# Side-chain fit in a minibinder against YloU

The target is the alkaline shock family protein YloU from Promicromonosporaceae.

Target sequence: MTTPDADAEAPSTVPGTTTIAARALEHLATRLVQDAAHAARRDVSVRLADAGGGMRVSVTVPVVLGAHTTGSIAERGSGLRRSVIEGMRVLAGRSVTTVDVRYSGVRRNDARRVR

Starting binder sequence: MEEILEFLAEDFDGSAVTVILFQYPDPKDGNKKNWLVITITIGPKKPGEKSGKRKVKRKFLTSKEDVLKEFLKPFKKNPKYELIKKLVKYLLKD

Modelled complex:
């Protein structure tokens, strides 16, 4: 084998991967919960965990009562889970397989503050 | 100052970009929001090096349109550009 070395062509950059940092996913999930539950950011706690190719989202949030909130506890829970699942898929491209919701208590929404 | 978004894009040559968005109230008008966008760029890794060259850029911004423009700059050719754009817009809404 006596061929000269091939010249080294600099490889062009190949598109790699794009990831959303875990901290950013937590912020997104927190915001989705705030919007769906009409809760203040300080009252929402979210934890994310990998679950075999999907994601488990654990939510702690109060039941917020007021003029802008409706539905039974069960209906609110179902709506909240759906909002998180759809939001994470649409906005972050992440599949959420489970949303666990824990209610921390009851809060009253001040209607004058919202106006 | 609150961090509200951090996005990482990595290439196979070891180059990377991280963009972080912070939000804070305007010190003169607590009803207005200001933003800080930090862009951290790592250049391609050369043989024999642990990592590529690191650069940091900081931009203080006062409008949502400028934040969106600045945050998206490194992702213009990224195949997830529209996803990133939707996410930034969602987190910037009032």
């Amino acid at each position: 084998m006596t061929t000269p070395d091939a010249d080294a062509e600099a490889p062009s950059t190949v598109p790699g991967t794009t990831t959303i940092a875990a901290r950013a996913l937590e912020h997104l999930a927190t915001r989705l919960v705030q919007d769906a539950a009409h809760a203040a950011r300080r009252d929402v706690s979210v934890r994310l965990a990998d679950a075999g190719g999907g994601m488990r989202v654990s939510v702690t949030v109060p039941v917020v009562l007021g003029a802008h909130t409706t539905g039974s506890i069960a209906e609110r829970g179902s709506g909240l889970r759906r909002s998180v699942i759809e939001g994470m898929r649409v906005l972050a491209g992440r599949s959420v397989t489970t949303v666990d919701v824990r209610y921390s208590g009851v809060r009253r929404n001040d209607a004058r503050r919202v106006r | 100052m609150e961090e509200i978004l951090e996005f990482l894009a990595e290439d196979f040559d070891g180059s990377a970009v991280t963009v972080i968005l912070f939000q804070y109230p305007d010190p003169k008008d607590g009803n207005k929001k200001n933003w800080l966008v930090i862009t951290i760029t790592i250049g391609p890794k050369k043989p024999g090096e642990k990592s590529g060259k690191r650069k940091v850029k900081r931009k203080f911004l006062t409008s949502k349109e400028d934040v969106l423009k600045e945050f998206l700059k490194p992702f213009k050719k990224n195949p997830k550009y529209e996803l990133i754009k939707k996410l930034v817009k969602y987190l910037l809404k009032d």

All structures and binding effects described here are computed predictions, not experimental measurements.

## The first strand, the second helix and a nearby loop

With L8E in place in the binder's first strand, predicted binding stays level. Leucine and glutamate both make a backbone hydrogen bond to the backbone of target T19. Such strand pairing does not use the side chain, which probably explains why a charge is tolerated. The starting design remains the running best.

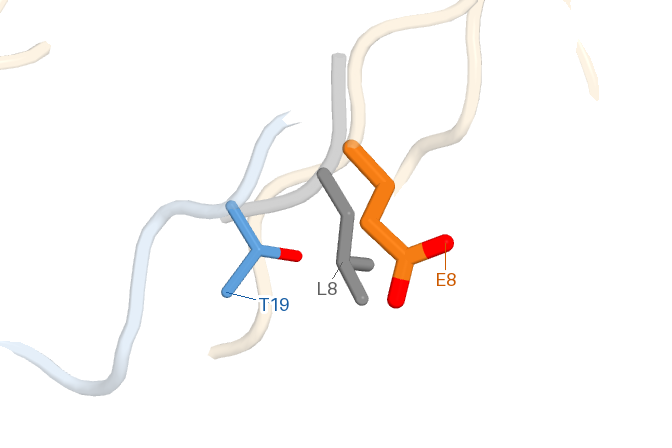
L8E beside target T19, with the old side chain in gray, the new one in orange and the target in blue. Here and below, any dashes link polar atoms that lie close in one sampled model; only those that persist from model to model count as bonds in the text.

L83M, in the second helix, leaves the design a stronger binder in the predictions. Like leucine, methionine rests against target L91 and A92, and binder L87 now reaches target L91 too. An unbranched, flexible side chain may settle more comfortably on this nonpolar patch. L83M is carried forward.

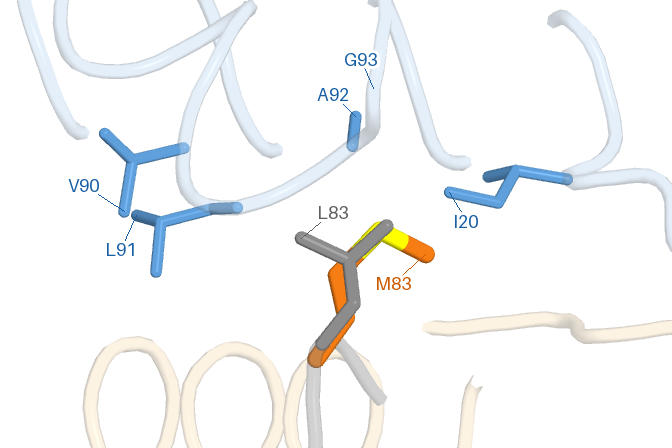
L83M with target I20, V90, L91, A92 and G93.

For the K86G variant, we'd expect weaker binding than the running best's. This helical position only grazes target L91 before and after, so lost contact is an unlikely cause. Glycine makes a backbone more flexible and may loosen the helix that presents binder M83 and L87.

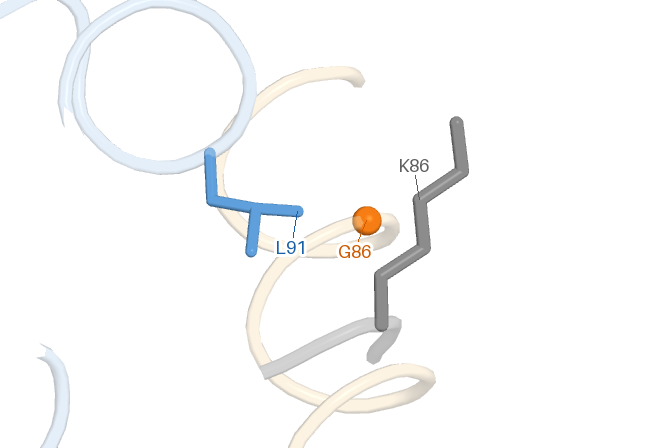
K86G with target L91.

With K77R in a binder loop, modelled binding is essentially unchanged. Both residues are positively charged, and neither keeps a steady hold on the target. A new contact between binder D11 and target P15 brings no evident benefit, and K77 stays.

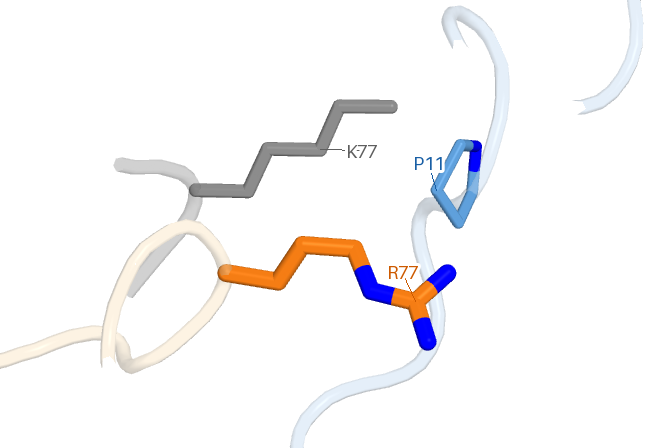
K77R with target P11.

## The helical face and the tail

L87W is predicted to make a weaker binder. From the second helix, leucine meets target L28 and L91. Tryptophan keeps target L28, loses L91 and spreads across I20, A24, L25 and A92. Touching more surface need not mean fitting better: the rigid double ring may be too bulky to sit well between the helices. L87 is kept.

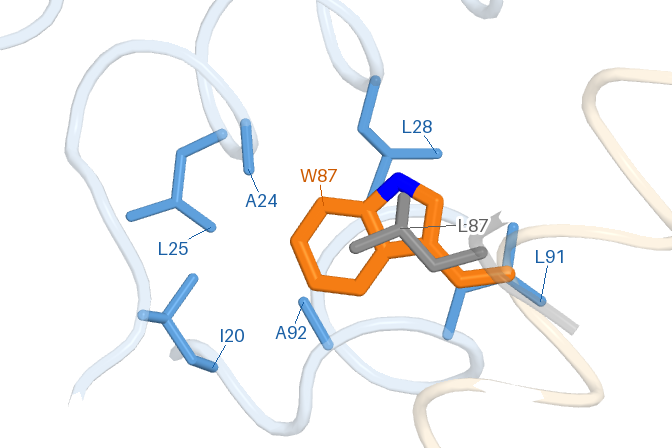
L87W among target I20, A24, L25, L28, L91 and A92.

For the L87I variant, we'd expect binding on par with the running best's. Isoleucine retains target L28 but not target L91, and the binder shifts. Among other changes, binder L5 comes against target A24 and H27, while binder L8 loses its backbone bond to target T19. A side chain of leucine's size seems acceptable, with gains and losses perhaps cancelling, but it is not adopted.

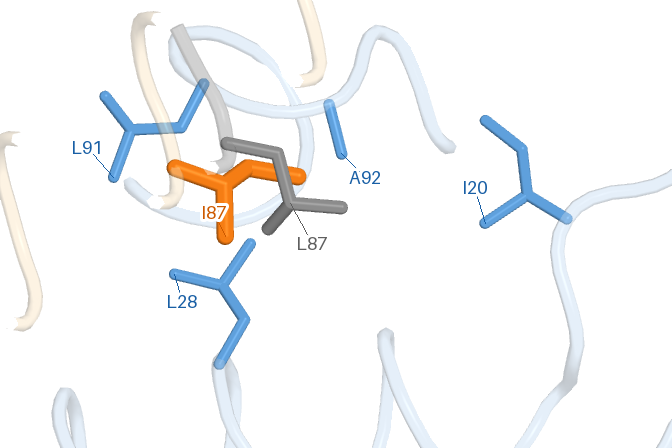
L87I with target I20, L28, L91 and A92.

With K93Q in the binder's tail, computed binding holds steady. Neutral glutamine gives up lysine's salt bridge to target D35, while the backbone hydrogen bond to target R31 persists and binder F12 gains contact with target G16. The salt bridge appears to be worth little, as is common where water competes for the charges. The running best is unchanged.

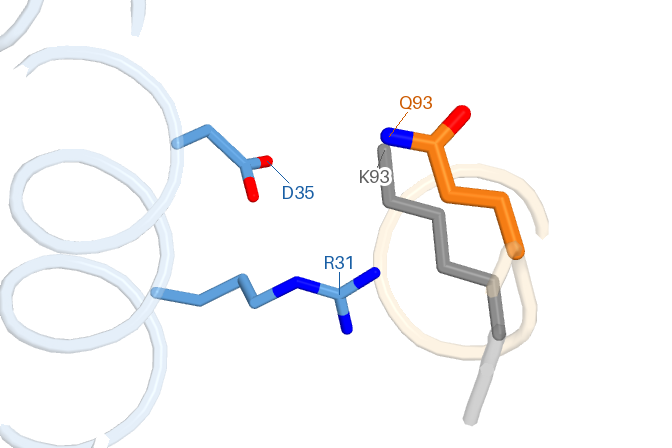
K93Q with target R31 and D35.

## Around the target's helices

L5I, in the first strand, leaves an equally good binder by prediction. Leucine only brushes target A24, whereas isoleucine sits against it. Closer contact with so small a side chain probably buries little extra surface, and L5 stays.

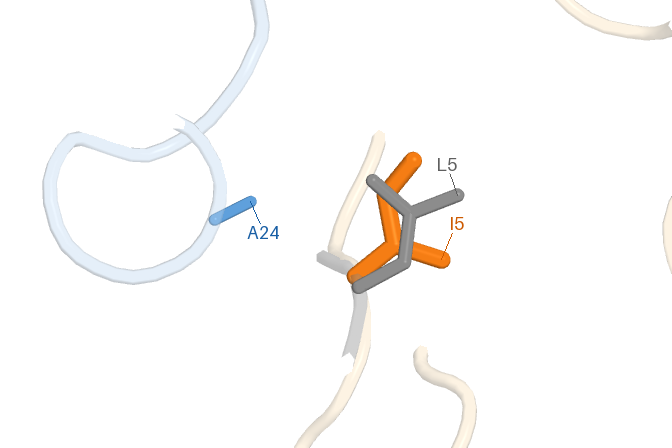
L5I with target A24.

For the M83Y variant, we'd expect far weaker binding than the running best's. Methionine lies against target L91 and A92, but with tyrosine the binder cannot be placed reliably, so its contacts are unknown. A site that accepts leucine and prefers methionine plausibly has no room for a stiff ring with a polar tip. The substitution is dropped.

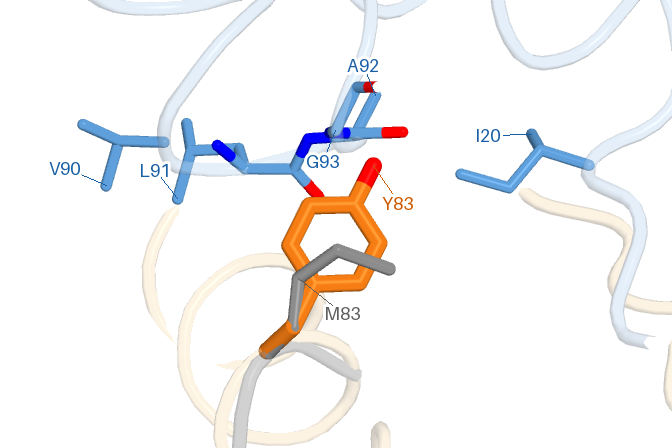
M83Y laid onto the earlier design's pose, with target I20, V90, L91, A92 and G93.

With M83E in place, predicted binding falls. Glutamate loses target A92 and scarcely reaches target L91, and a new backbone bond between binder E10 and target G16 does not compensate. Glutamate is close to methionine in size, so the likely cost is bringing a charge to a nonpolar patch. M83 is retained.

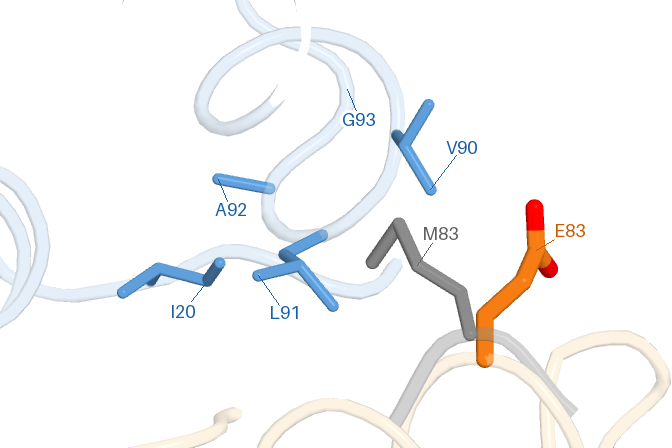
M83E with target I20, V90, L91, A92 and G93.

K86A gives a binder predicted to be just as good, and is not carried forward. Alanine, like lysine, makes only glancing contact with target L91. Because alanine favors a helix and glycine does not, the comparison with K86G suggests that this position matters for supporting the helix, while its charge is dispensable.

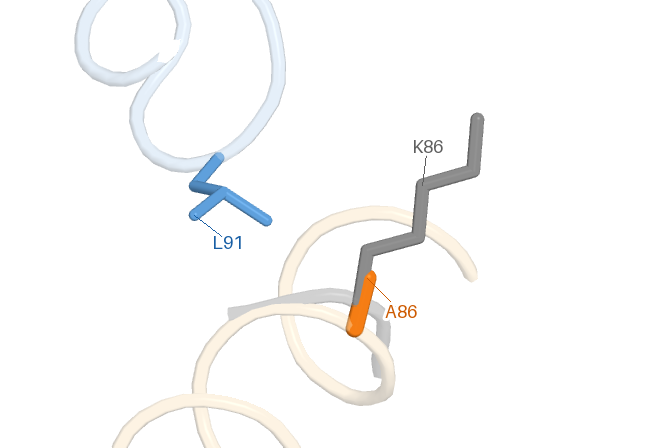
K86A with target L91.

## The edges of the interface

For the E6Y variant, expected binding matches the running best's. Either residue lies against target A21 and pairs with it through a backbone hydrogen bond. As at binder position 8, the strand's main chain seems to do the work, allowing very different side chains. E6 stays.

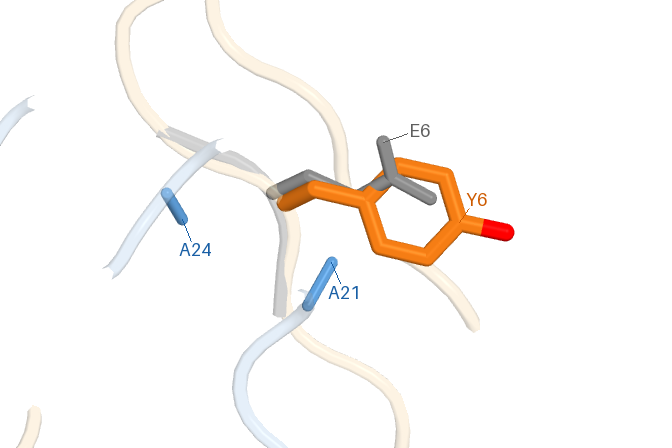
E6Y with target A21 and A24.

With K46W in place, modelled binding stays level. This binder loop position has no lasting contact with the target as lysine or as tryptophan. A large hydrophobic group presumably gains nothing without a surface to cover, and it is not kept.

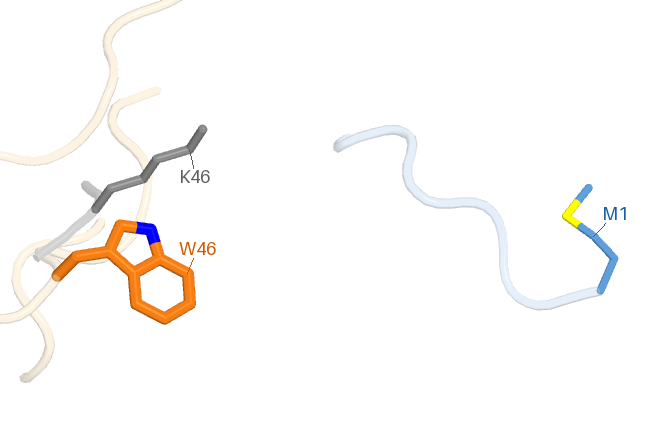
K46W with target M1.

L91Q, near the end of the binder's second helix, leaves a weaker binder in the predictions. Leucine nestles against target H27, L28 and R31, while glutamine keeps only the backbone hydrogen bond to R31. A polar amide is probably a poor partner for target L28 and the hydrocarbon stem of R31. The binder keeps its leucine.

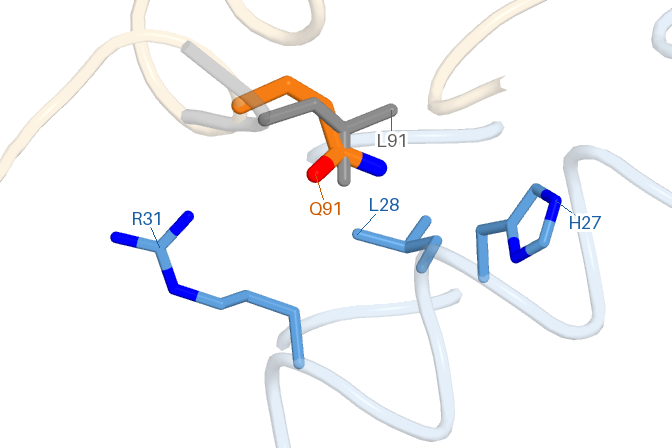
Binder L91Q with target H27, L28 and R31.

For the E3R variant, we'd expect binding below the running best's. Glutamate, early in the first strand, has only marginal contact with target R23 and H27 in the running best. Arginine places a positive charge close to target R23, and the binder shifts, bringing its A9 against target T18. Repulsion is the likely cause, since charges interact without touching. E3 is retained.

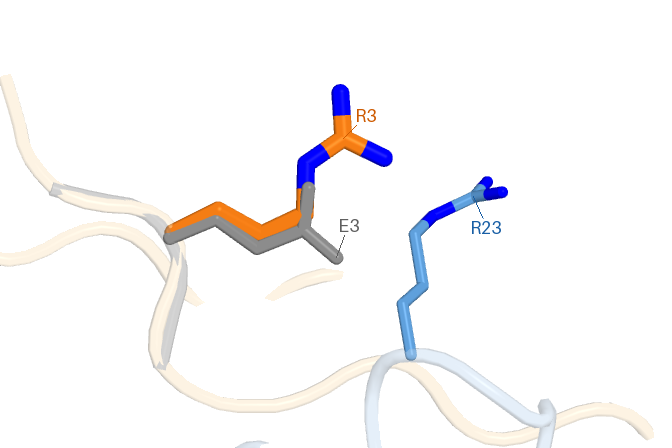
E3R near target R23, with the old binder laid onto the new pose.

## The paired strand and its neighbors

With F12P in the loop after the first strand, predicted binding rises. Phenylalanine leans on target P15, whereas proline merely skims target G16. Elsewhere, binder F7 gains contact with target T19, and binder K80 forms a hydrogen bond to the backbone of target T18. Proline restricts the backbone and may hold the loop in a shape that helps seat the strand. F12P joins L83M in the running best.

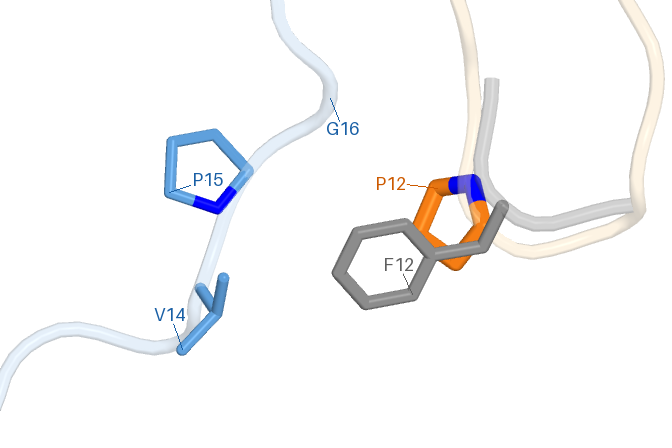
F12P with target V14, P15 and G16.

F7V makes the design a far stronger binder by prediction. Phenylalanine presses against target T18, T19 and I20, while valine hardly reaches them, and the bond from binder K80 to the backbone of target T18 disappears. The contacts do not explain the gain. Valine branches at its beta carbon, which suits a strand, and removing the ring may relieve crowding. F7V is carried forward.

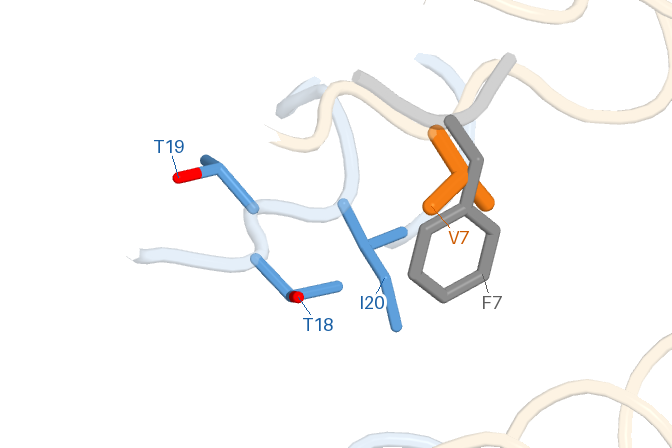
F7V with target T18, T19 and I20.

For the V7I variant, we'd expect binding comparable to the running best's. Isoleucine's extra carbon turns a light touch on target I20 into a firmer contact, without evident benefit. Both residues are beta-branched and smaller than phenylalanine, which supports the idea that shape and strand preference matter here. V7 stays.

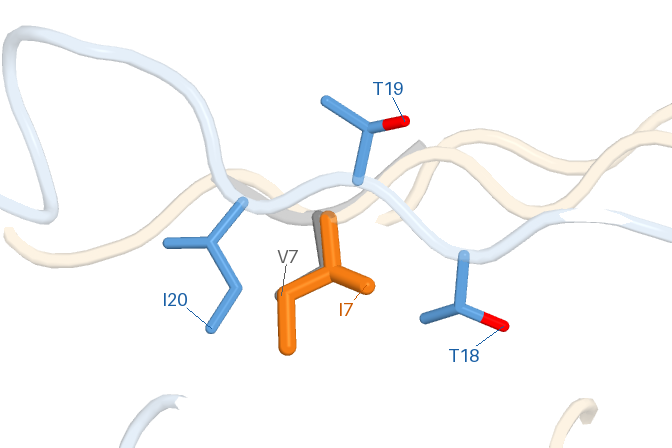
V7I with target T18, T19 and I20.

With L87F in the second helix, computed binding falls. Leucine at this stage contacts target I20, L28 and L91. Phenylalanine keeps these and adds target A24 and A92, but binder L91 loses its contact with target L28. As with tryptophan, the ring seems too large, here apparently at a neighbor's expense. L87 is retained.

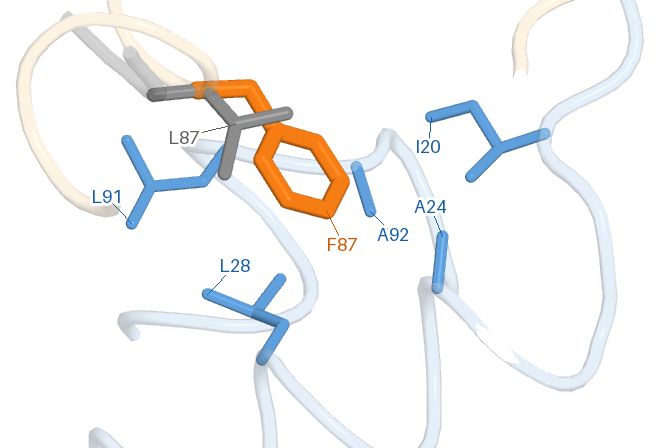
L87F among target I20, A24, L28, L91 and A92.

## The whole interface

The best design overall carries F7V/F12P/L83M and is predicted to bind far more strongly than the starting design.

Final binder sequence: MEEILEVLAEDPDGSAVTVILFQYPDPKDGNKKNWLVITITIGPKKPGEKSGKRKVKRKFLTSKEDVLKEFLKPFKKNPKYEMIKKLVKYLLKD

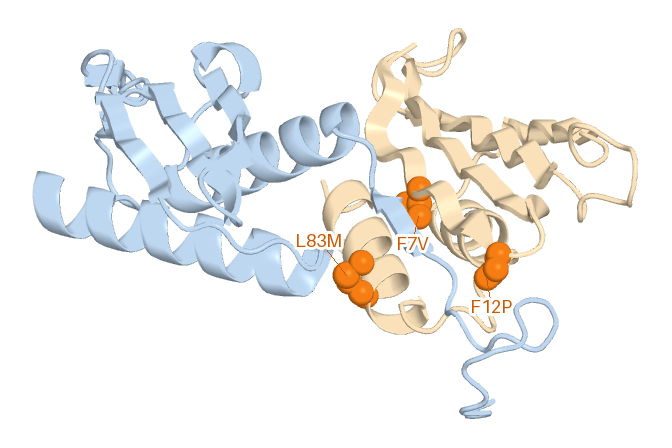
The final complex, with the target in pale blue, the binder in pale orange and the side chains of F7V/F12P/L83M as orange spheres.

The predictions favor a binder that offers YloU a strand to pair with and a nonpolar helical face. In the confidently modelled final complex, binder E6, L8 and E10 form backbone hydrogen bonds with target A21, T19 and T17, respectively. Binder positions 6 and 8 tolerate the very different side chains tried there. Position 7 does best with compact, beta-branched valine or isoleucine, and loop position 12 prefers proline to phenylalanine.

On the binder's helix, the favored side chains are methionine at 83 against target L91 and A92, leucine or isoleucine at 87 against target L28, and leucine at 91, also against target L28. Position 86 is served by a helix-friendly residue such as lysine or alanine. Binder Y90 lies across target L28, R31, L32 and L91 and hydrogen-bonds to D35 and the backbone of R31. At the margins, binder E2 forms a salt bridge with target R41, and binder N78 and K80 meet target T18. No variant tests Y90 or these marginal residues, so their value is inferred from the structure alone.

The predictions argue against aromatic rings at binder positions 7, 83 and 87, a charge at 83, a polar side chain at 91, glycine at 86, and a positive charge at 3 near target R23. They favor moderately sized nonpolar side chains on a well-supported backbone, even where a larger residue would touch more of the target.